User: The target is a phospholipase A2 domain-containing protein from Eumalacostraca, and the binder is a nanobody.

Target: MGTKWCGTGNAAENPSDLGPLKNLDACCRDHDLCPDDLEPGQSRHNITNDTPFTMSHCDCNEAFRACLKAEGSGAAKEVGIAFFSTGLFQCYRLAPPTHACTKWAGMLTQACQEYKFGTSGELRWQVFDMAAFE

Starting design: EVQLVESGGGLVQTGGSLRLSCTASGSISRFYAMGWYRQVPGTQYELVAGIFSDGTTNYEDSVKGRFTISRDNAKNTLYLQMNSLKPEDTGMYYCAGFDPDEFTISWGQGTQVTVSS

The predicted pose of the binder on its target:
């Protein structure tokens, strides 16, 4: 794939070690270095990551989306689709309690695209599906 | 890397059955998730049925109870058994698999399913 940081784990020897697709690989590296994540089976904030993949804070995922869109290549689009549009990956953040999901989509499984939030509750840590890449 | 080839499509009358096969050039155990997708030309692909490495399945609501997805790791083949076919099931059917280690989605070339009234 021409990258060292995209995919589970990484093949890089250090943070400056990038594959031939340097701008795309830098996006993946920055996401992989997200300081706020849950490994499979790990719990924090009364959230357990029940998935086989690292679950990152939603801010890291949105930074990743922006990085891939700015990079703009076909390879970056493929990574974006795999990460955001398959329905496989989730994120967590502090937010008002969710009331309902108003739109569903996903290539491999359905994932909530748009949430309605409660208006009177305190903030709480919650797991979210991610909107499609496009 | 891994090539996927669909077969088993064709023309069938309403109420009929078809069995689609998706044969891989390598081990399908590398895919965390595989699925069957269909497309009417000019529209988005829609997931018809999916299967995960742990055997868990999901189905589009309109095909539940009529379609069954399965995989045979020994034959490196994914199947879609389609029963009680309806004209709205007409479309190009694609097989796909997600490889988390490569972070890639492999797609087949598609097989046409046409359900006549």
């Amino acid at each position: 794939m021409g990258t060292k940081w995209c995919g589970t784990g990484n093949a890089a020897e250090n943070p400056s070690d990038l594959g031939p697709l340097k701008n795309l690989d830098a996006c993946c590296r920055d996401h992989d270095l997200c300081p706020d994540d849950l490994e499979p089976g790990q719990s924090r904030h009364n959230i357990t990551n029940d998935t086989p993949f690292t679950m990152s804070h939603c801010d890291c995922n949105e930074a990743f989306r922006a990085c891939l869109k700015a990079e703009g290549s076909g390879a970056a689009k493929e990574v974006g689709i795999a990460f955001f549009s398959t329905g496989l990956f989730q994120c967590y953040r502090l937010a008002p309690p969710t009331h309902a999901c108003t739109k569903w989509a996903g290539m491999l499984t359905q994932a909530c695209q748009e949430y309605k939030f409660g208006t009177s509750g305190e903030l709480r840590w919650q797991v979210f599906d991610m909107a499609a890449f496009e | 890397e891994v090539q996927l080839v669909e077969s088993g499509g064709g023309l069938v009358q309403t109420g009929g059955s078809l069995r689609l096969s998706c044969t891989a050039s390598g081990s399908i155990s590398r895919f965390y998730a595989m699925g069957w997708y269909r497309q009417v030309p000019g529209t988005q692909y829609e997931l018809v049925a999916g299967i995960f490495s742990d055997g868990t399945t999901n189905y589009e609501d309109s095909v539940k109870g009529r379609f069954t997805i399965s995989r045979d790791n020994a034959k490196n083949t994914l199947y879609l058994q389609m029963n009680s076919l309806k004209p709205e099931d007409t479309g190009m059917y694609y097989c796909a698999g997600f490889d988390p280690d490569e972070f890639t989605i492999s797609w087949g070339q598609g097989t046409q399913v046409t359900v006549s009234s």

How does the nanobody sit?

Advisor: The structures and all effects on binding come from a prediction model, not from measurement. Numbering is sequential along each chain, without an antibody scheme.

In CDR3, Phe98, Phe103 and Ile105 cover a largely hydrophobic target surface including Ala82, Leu88, Phe89 and Met107, while Asp101 and the Pro100 backbone hydrogen-bond to target Thr8. Tyr32 in CDR1 and Phe52 in CDR2 also meet target Leu88. Framework residues Tyr37, Leu47 and Trp107 rest against the target loop carrying Met107 and Leu108.

User: Taking that design as the incumbent, what does Phe98Leu do?

Advisor: Predicted affinity falls. Phe98 lies against the target's Leu88, Phe89 and Leu108, and the leucine variant cannot be placed reliably. A smaller side chain may underfill this hydrophobic site.

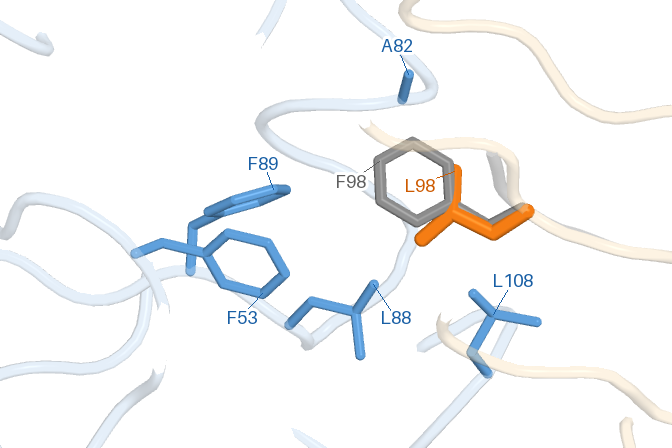
Phe98Leu overlaid on the earlier pose, with the old side chain gray, the new one orange, and target residues including Leu88, Phe89 and Leu108 blue. Only one of the repeated predictions is pictured each time, with dashes for its possible hydrogen bonds; some don't hold up in repeat predictions, and the text doesn't count them.

User: What about Tyr32Leu in CDR1?

Advisor: It scores below the incumbent. Tyrosine rests on the target's Pro52, Phe53 and Leu88, whereas leucine leaves the docking uncertain. A flat ring plausibly suits the proline and phenylalanine better.

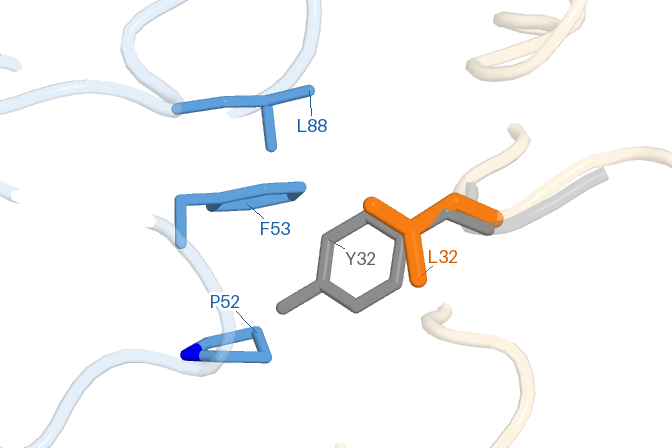
Tyr32Leu beside target Pro52, Phe53 and Leu88.

User: And Tyr32Arg?

Advisor: This is predicted to be deleterious. No dependable arrangement emerges, perhaps because a flexible, charged side chain replaces the ring on a nonpolar patch.

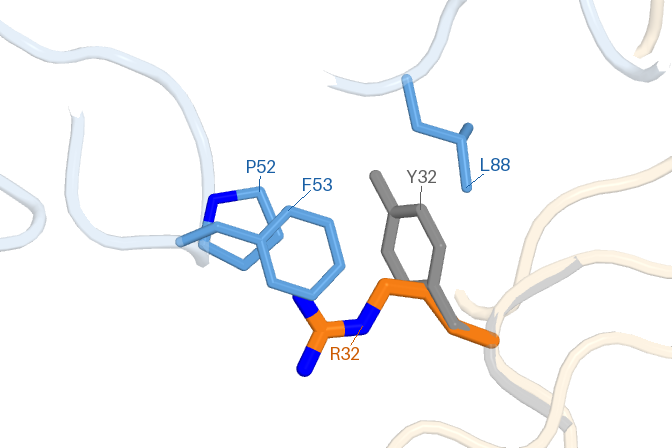
Tyr32Arg overlaid on the earlier pose, near target Pro52, Phe53 and Leu88.

User: How does Ile105Thr fare in CDR3?

Advisor: Computed binding goes down. Isoleucine contacts the target's Ala82, Thr86 and Met107. Threonine's contacts are unresolved, but being smaller and more polar, it probably buries less hydrophobic surface.

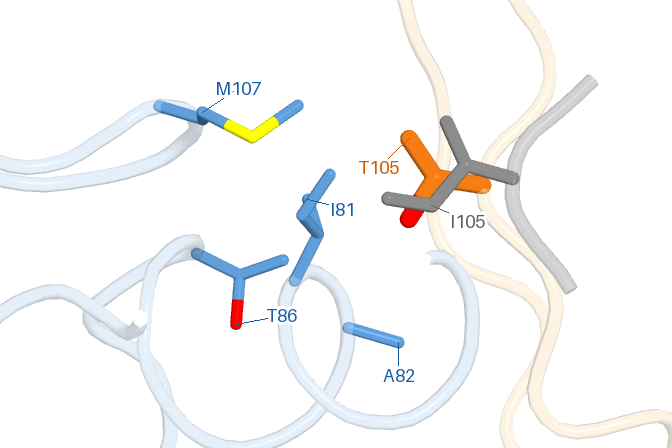
Ile105Thr with target Ala82, Thr86 and Met107.

User: What happens with Asp101Trp?

Advisor: It comes out behind in the prediction. The aspartate that hydrogen-bonds to target Thr8 is gone, and the complex becomes uncertain. This part of CDR3 may have trouble accommodating a bulky indole.

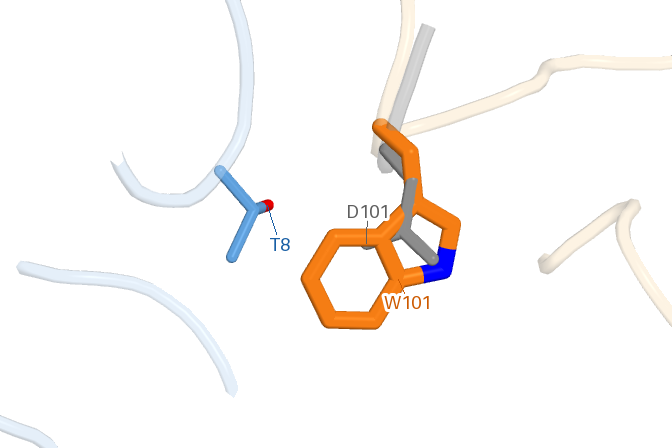
Asp101Trp beside target Thr8.

User: And Ile105Met?

Advisor: Predicted affinity falls, so the starting design remains the incumbent. No clear binding mode replaces isoleucine's fit against target Ala82, Thr86 and Met107. Methionine is also hydrophobic, which suggests that shape or flexibility matters here.

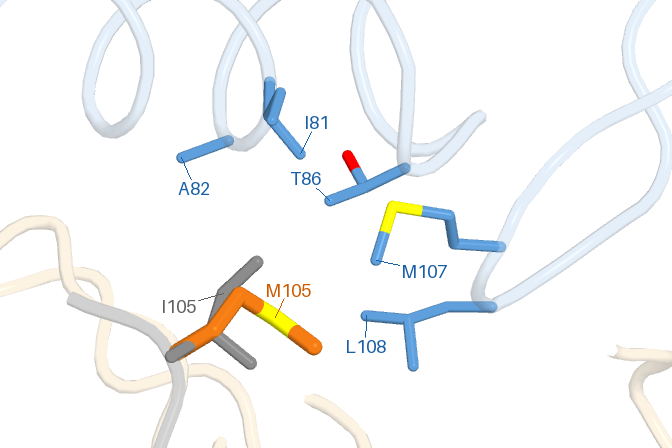
Ile105Met among target Ala82, Thr86 and Met107.

User: What does Phe52Lys do in CDR2?

Advisor: It is predicted to be beneficial and joins the incumbent. Phenylalanine lies against target Leu88 and Thr109, while lysine only grazes Leu88. Elsewhere, binder Ala33 gains packing against target Leu88, as do binder Leu47 and Asn58 against target Thr109. Removing the ring may let these neighbours settle closer.

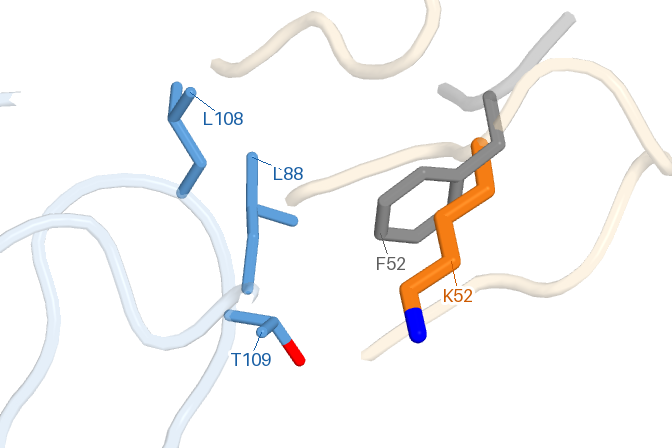
Phe52Lys with target Leu88, Leu108 and Thr109.

User: On that background, what about Tyr32Phe?

Advisor: It scores below the incumbent. Phenylalanine keeps the same target partners, Pro52, Phe53 and Leu88, so the contacts do not explain why the hydroxyl is preferred.

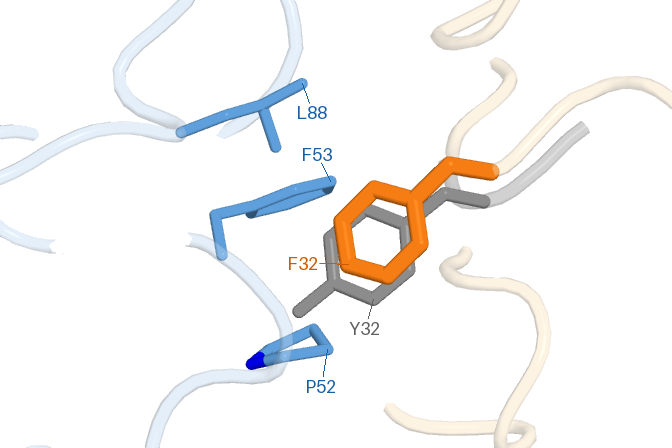
Tyr32Phe against target Pro52, Phe53 and Leu88.

User: And Asp101Glu?

Advisor: It is predicted to be neutral and is not kept. In this incumbent, Asp101 has no consistent target partner, and the longer glutamate merely brushes target Cys6, Gly7 and Thr8. Neither acid appears to contribute much.

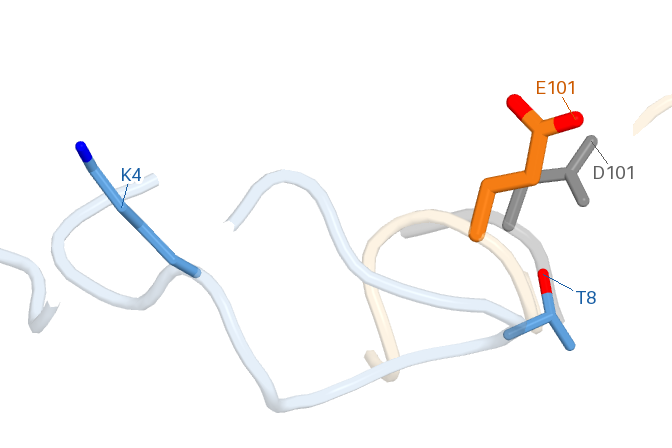
Asp101Glu near target Lys4 and Thr8.

User: What comes of Gly35Arg + Phe98Tyr?

Advisor: Computed binding goes down sharply. Gly35 in CDR1 sits at the edge of target Leu108, and Phe98 meets target Ala82, Leu88, Phe89 and Leu108. The variant has no trustworthy placement. Arginine could crowd the interface and the hydroxyl could be costly to bury, but this trial cannot separate them.

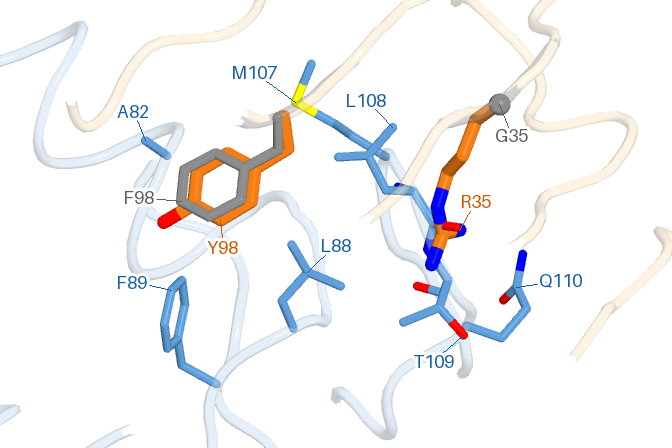
Gly35Arg + Phe98Tyr overlaid on the earlier pose, with target Ala82, Leu88, Phe89 and Leu108.

User: And Tyr32Leu + Asn58Leu?

Advisor: The pair scores far below the incumbent. Tyr32 normally covers target Pro52, Phe53 and Leu88, and Asn58 in CDR2 meets target Thr109; where the leucines sit is unclear. Tyr32Leu alone is unfavorable on the starting design, but the share due to Asn58Leu is unknown.

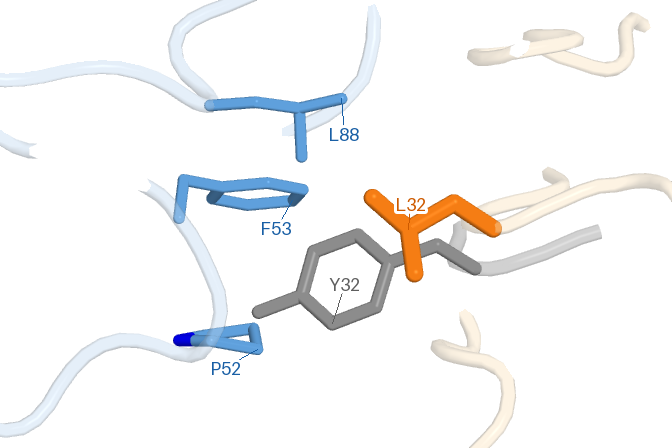
Tyr32Leu next to target Pro52, Phe53 and Leu88.

User: How about Ile105Leu?

Advisor: Predicted affinity rises greatly, making this the incumbent, with Lys52 retained. Leucine keeps target Thr86 and Met107 but gives up Ala82, and binder Tyr37 loses its hydrogen bonds to the backbone of target Met107 and Leu108. These losses do not explain the gain. Given the threonine and methionine results, the site may prefer a hydrophobic chain with leucine's particular branching.

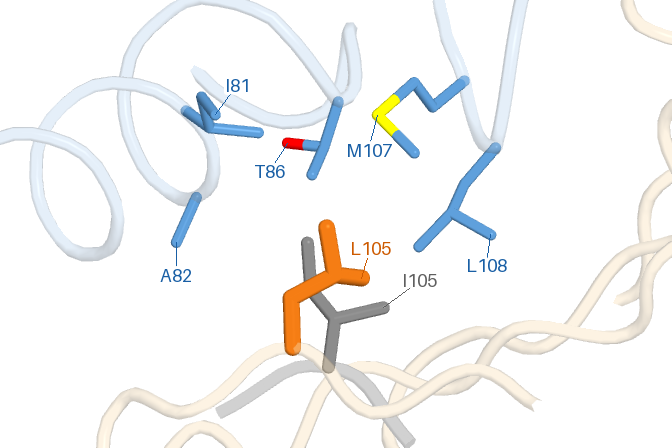
Ile105Leu among target Ile81, Ala82, Thr86 and Met107.

User: What does Glu102Ile + Phe103Glu do in CDR3?

Advisor: It comes out far behind in the prediction. Position 102 stays peripheral, near target Gly7. Phe103 nestles among target Gly7, Val79, Ala82, Phe83 and Phe89, whereas glutamate lies against Gly7 and Thr8 and hydrogen-bonds to the latter. Binder Pro100 gains a hydrogen bond to target Thr8 but leaves Phe53, and binder Phe98 leaves target Ala82. The polar contacts probably cannot repay the lost hydrophobic burial, though neither substitution is isolated.

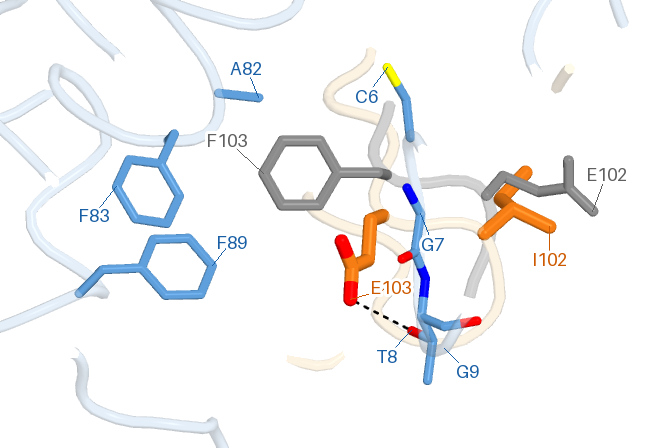
Glu102Ile + Phe103Glu with target Gly7, Thr8, Ala82, Phe83 and Phe89.

User: And Asn58Thr + Glu102Asp?

Advisor: Computed binding goes up, and both substitutions are carried forward. Where Asn58 simply rests on target Thr109, threonine hydrogen-bonds to it and reaches Gln110. Position 102 trades faint contact with target Cys6 and Gly7 for faint contact with Met1 and Cys6. Framework Tyr45 gains packing against target Ile81 and Ser85, plus a backbone hydrogen bond with Gly106. Thr58 offers the more obvious chemistry, but the credit belongs to the pair.

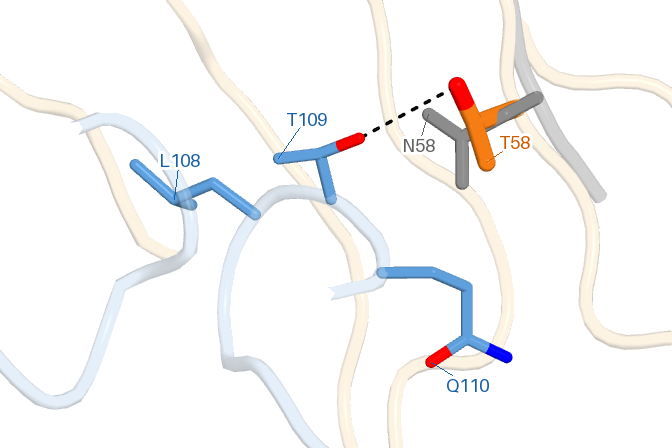
Asn58Thr beside target Leu108, Thr109 and Gln110.

User: What about Phe98Tyr by itself?

Advisor: It is predicted to be strongly deleterious. Phe98 now sits against target Ala82, Leu88 and Phe89, and adding a hydroxyl leaves the binding geometry unresolved. Those nonpolar side chains presumably offer it no hydrogen-bond partner.

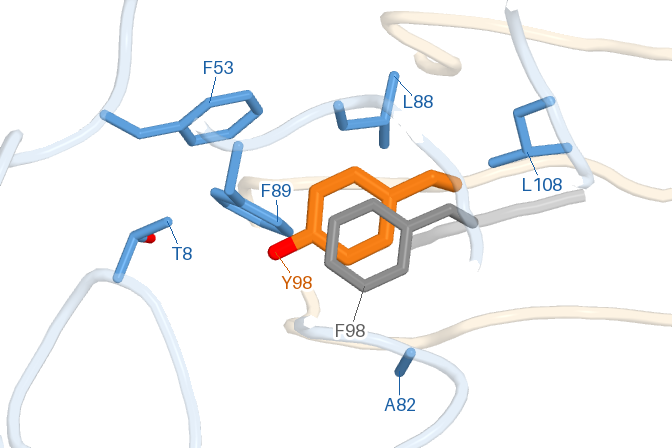
Phe98Tyr among target Ala82, Leu88 and Phe89.

User: And Ala96Phe, at the base of CDR3?

Advisor: Predicted affinity falls steeply. Alanine only skims target Met107 and Leu108, and the variant finds no convincing fit. There may be too little room for a ring.

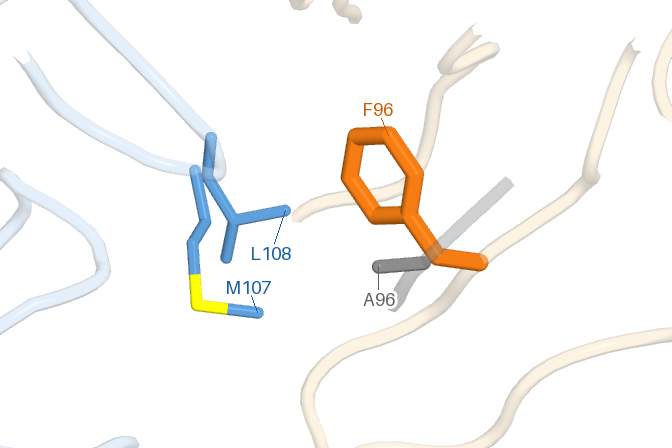
Ala96Phe beside target Met107 and Leu108.

User: How does Gly50Lys fare in CDR2?

Advisor: It scores far below the incumbent. Glycine lies just within reach of target Leu108, and with lysine the nanobody's placement is unreliable. A long, charged chain could obstruct that leucine's approach.

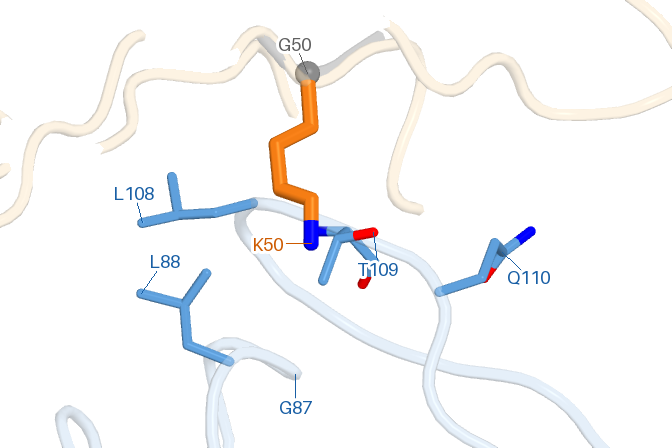
Gly50Lys overlaid on the earlier pose, near target Leu88, Leu108 and Thr109.

User: What does Asp101Glu do on this incumbent?

Advisor: Computed binding is essentially unchanged, so aspartate stays. Either acid makes only glancing contact with target Gly7 and Thr8, consistent with a peripheral role.

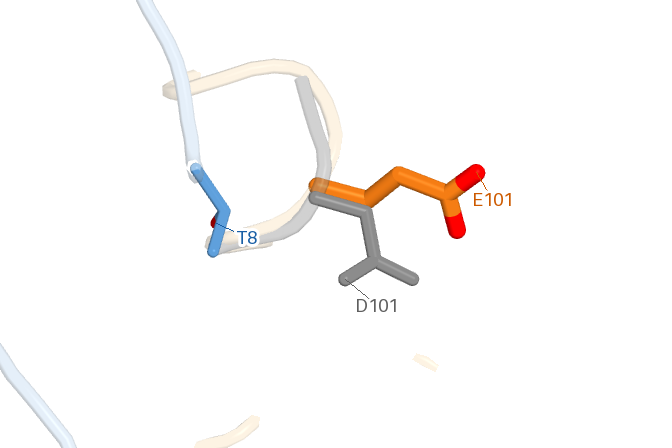
Asp101Glu next to target Thr8.

User: Which design is best overall?

Advisor: The one carrying Phe52Lys + Asn58Thr + Glu102Asp + Ile105Leu. It comes out far ahead of the start in the prediction, with a confidently modelled interface.

Final design: EVQLVESGGGLVQTGGSLRLSCTASGSISRFYAMGWYRQVPGTQYELVAGIKSDGTTTYEDSVKGRFTISRDNAKNTLYLQMNSLKPEDTGMYYCAGFDPDDFTLSWGQGTQVTVSS

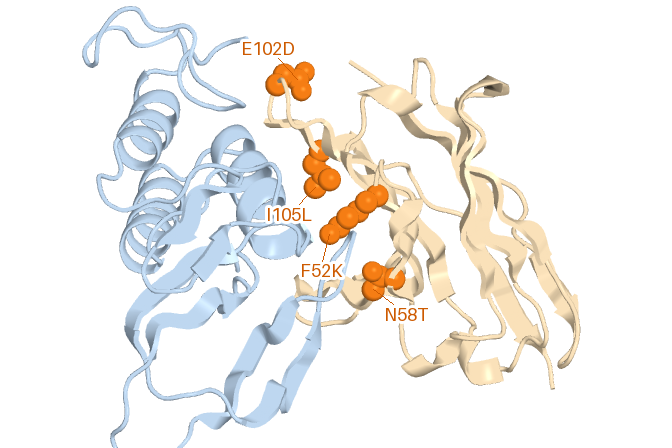
The final complex, with the target pale blue, the binder pale orange, and side chains that differ from the start as orange spheres.

User: What does this target want from a binder?

Advisor: The predictions favor a hydrophobic CDR3 core: phenylalanines at 98 and 103 against the target's Ala82 and Phe89 region, and leucine at 105 against target Thr86 and Met107. Beside it, they prefer tyrosine at 32 over target Pro52, Phe53 and Leu88, even to phenylalanine.

Around that core, the best model has backbone hydrogen bonds from binder Pro100 to target Thr8 and from framework Tyr45 and Leu47 to target Gly106. Lysine is favored over phenylalanine at 52, and so is the pairing of Asp102 with Thr58, which hydrogen-bonds to target Thr109, over the original residues. Either acid serves at 101.

The predictions argue against bulk at binder positions 50 and 96, and possibly 35, where light contact need not mean spare room. They also disfavor tryptophan at 101, threonine or methionine at 105, leucine or tyrosine at 98, and probably a charge at 103.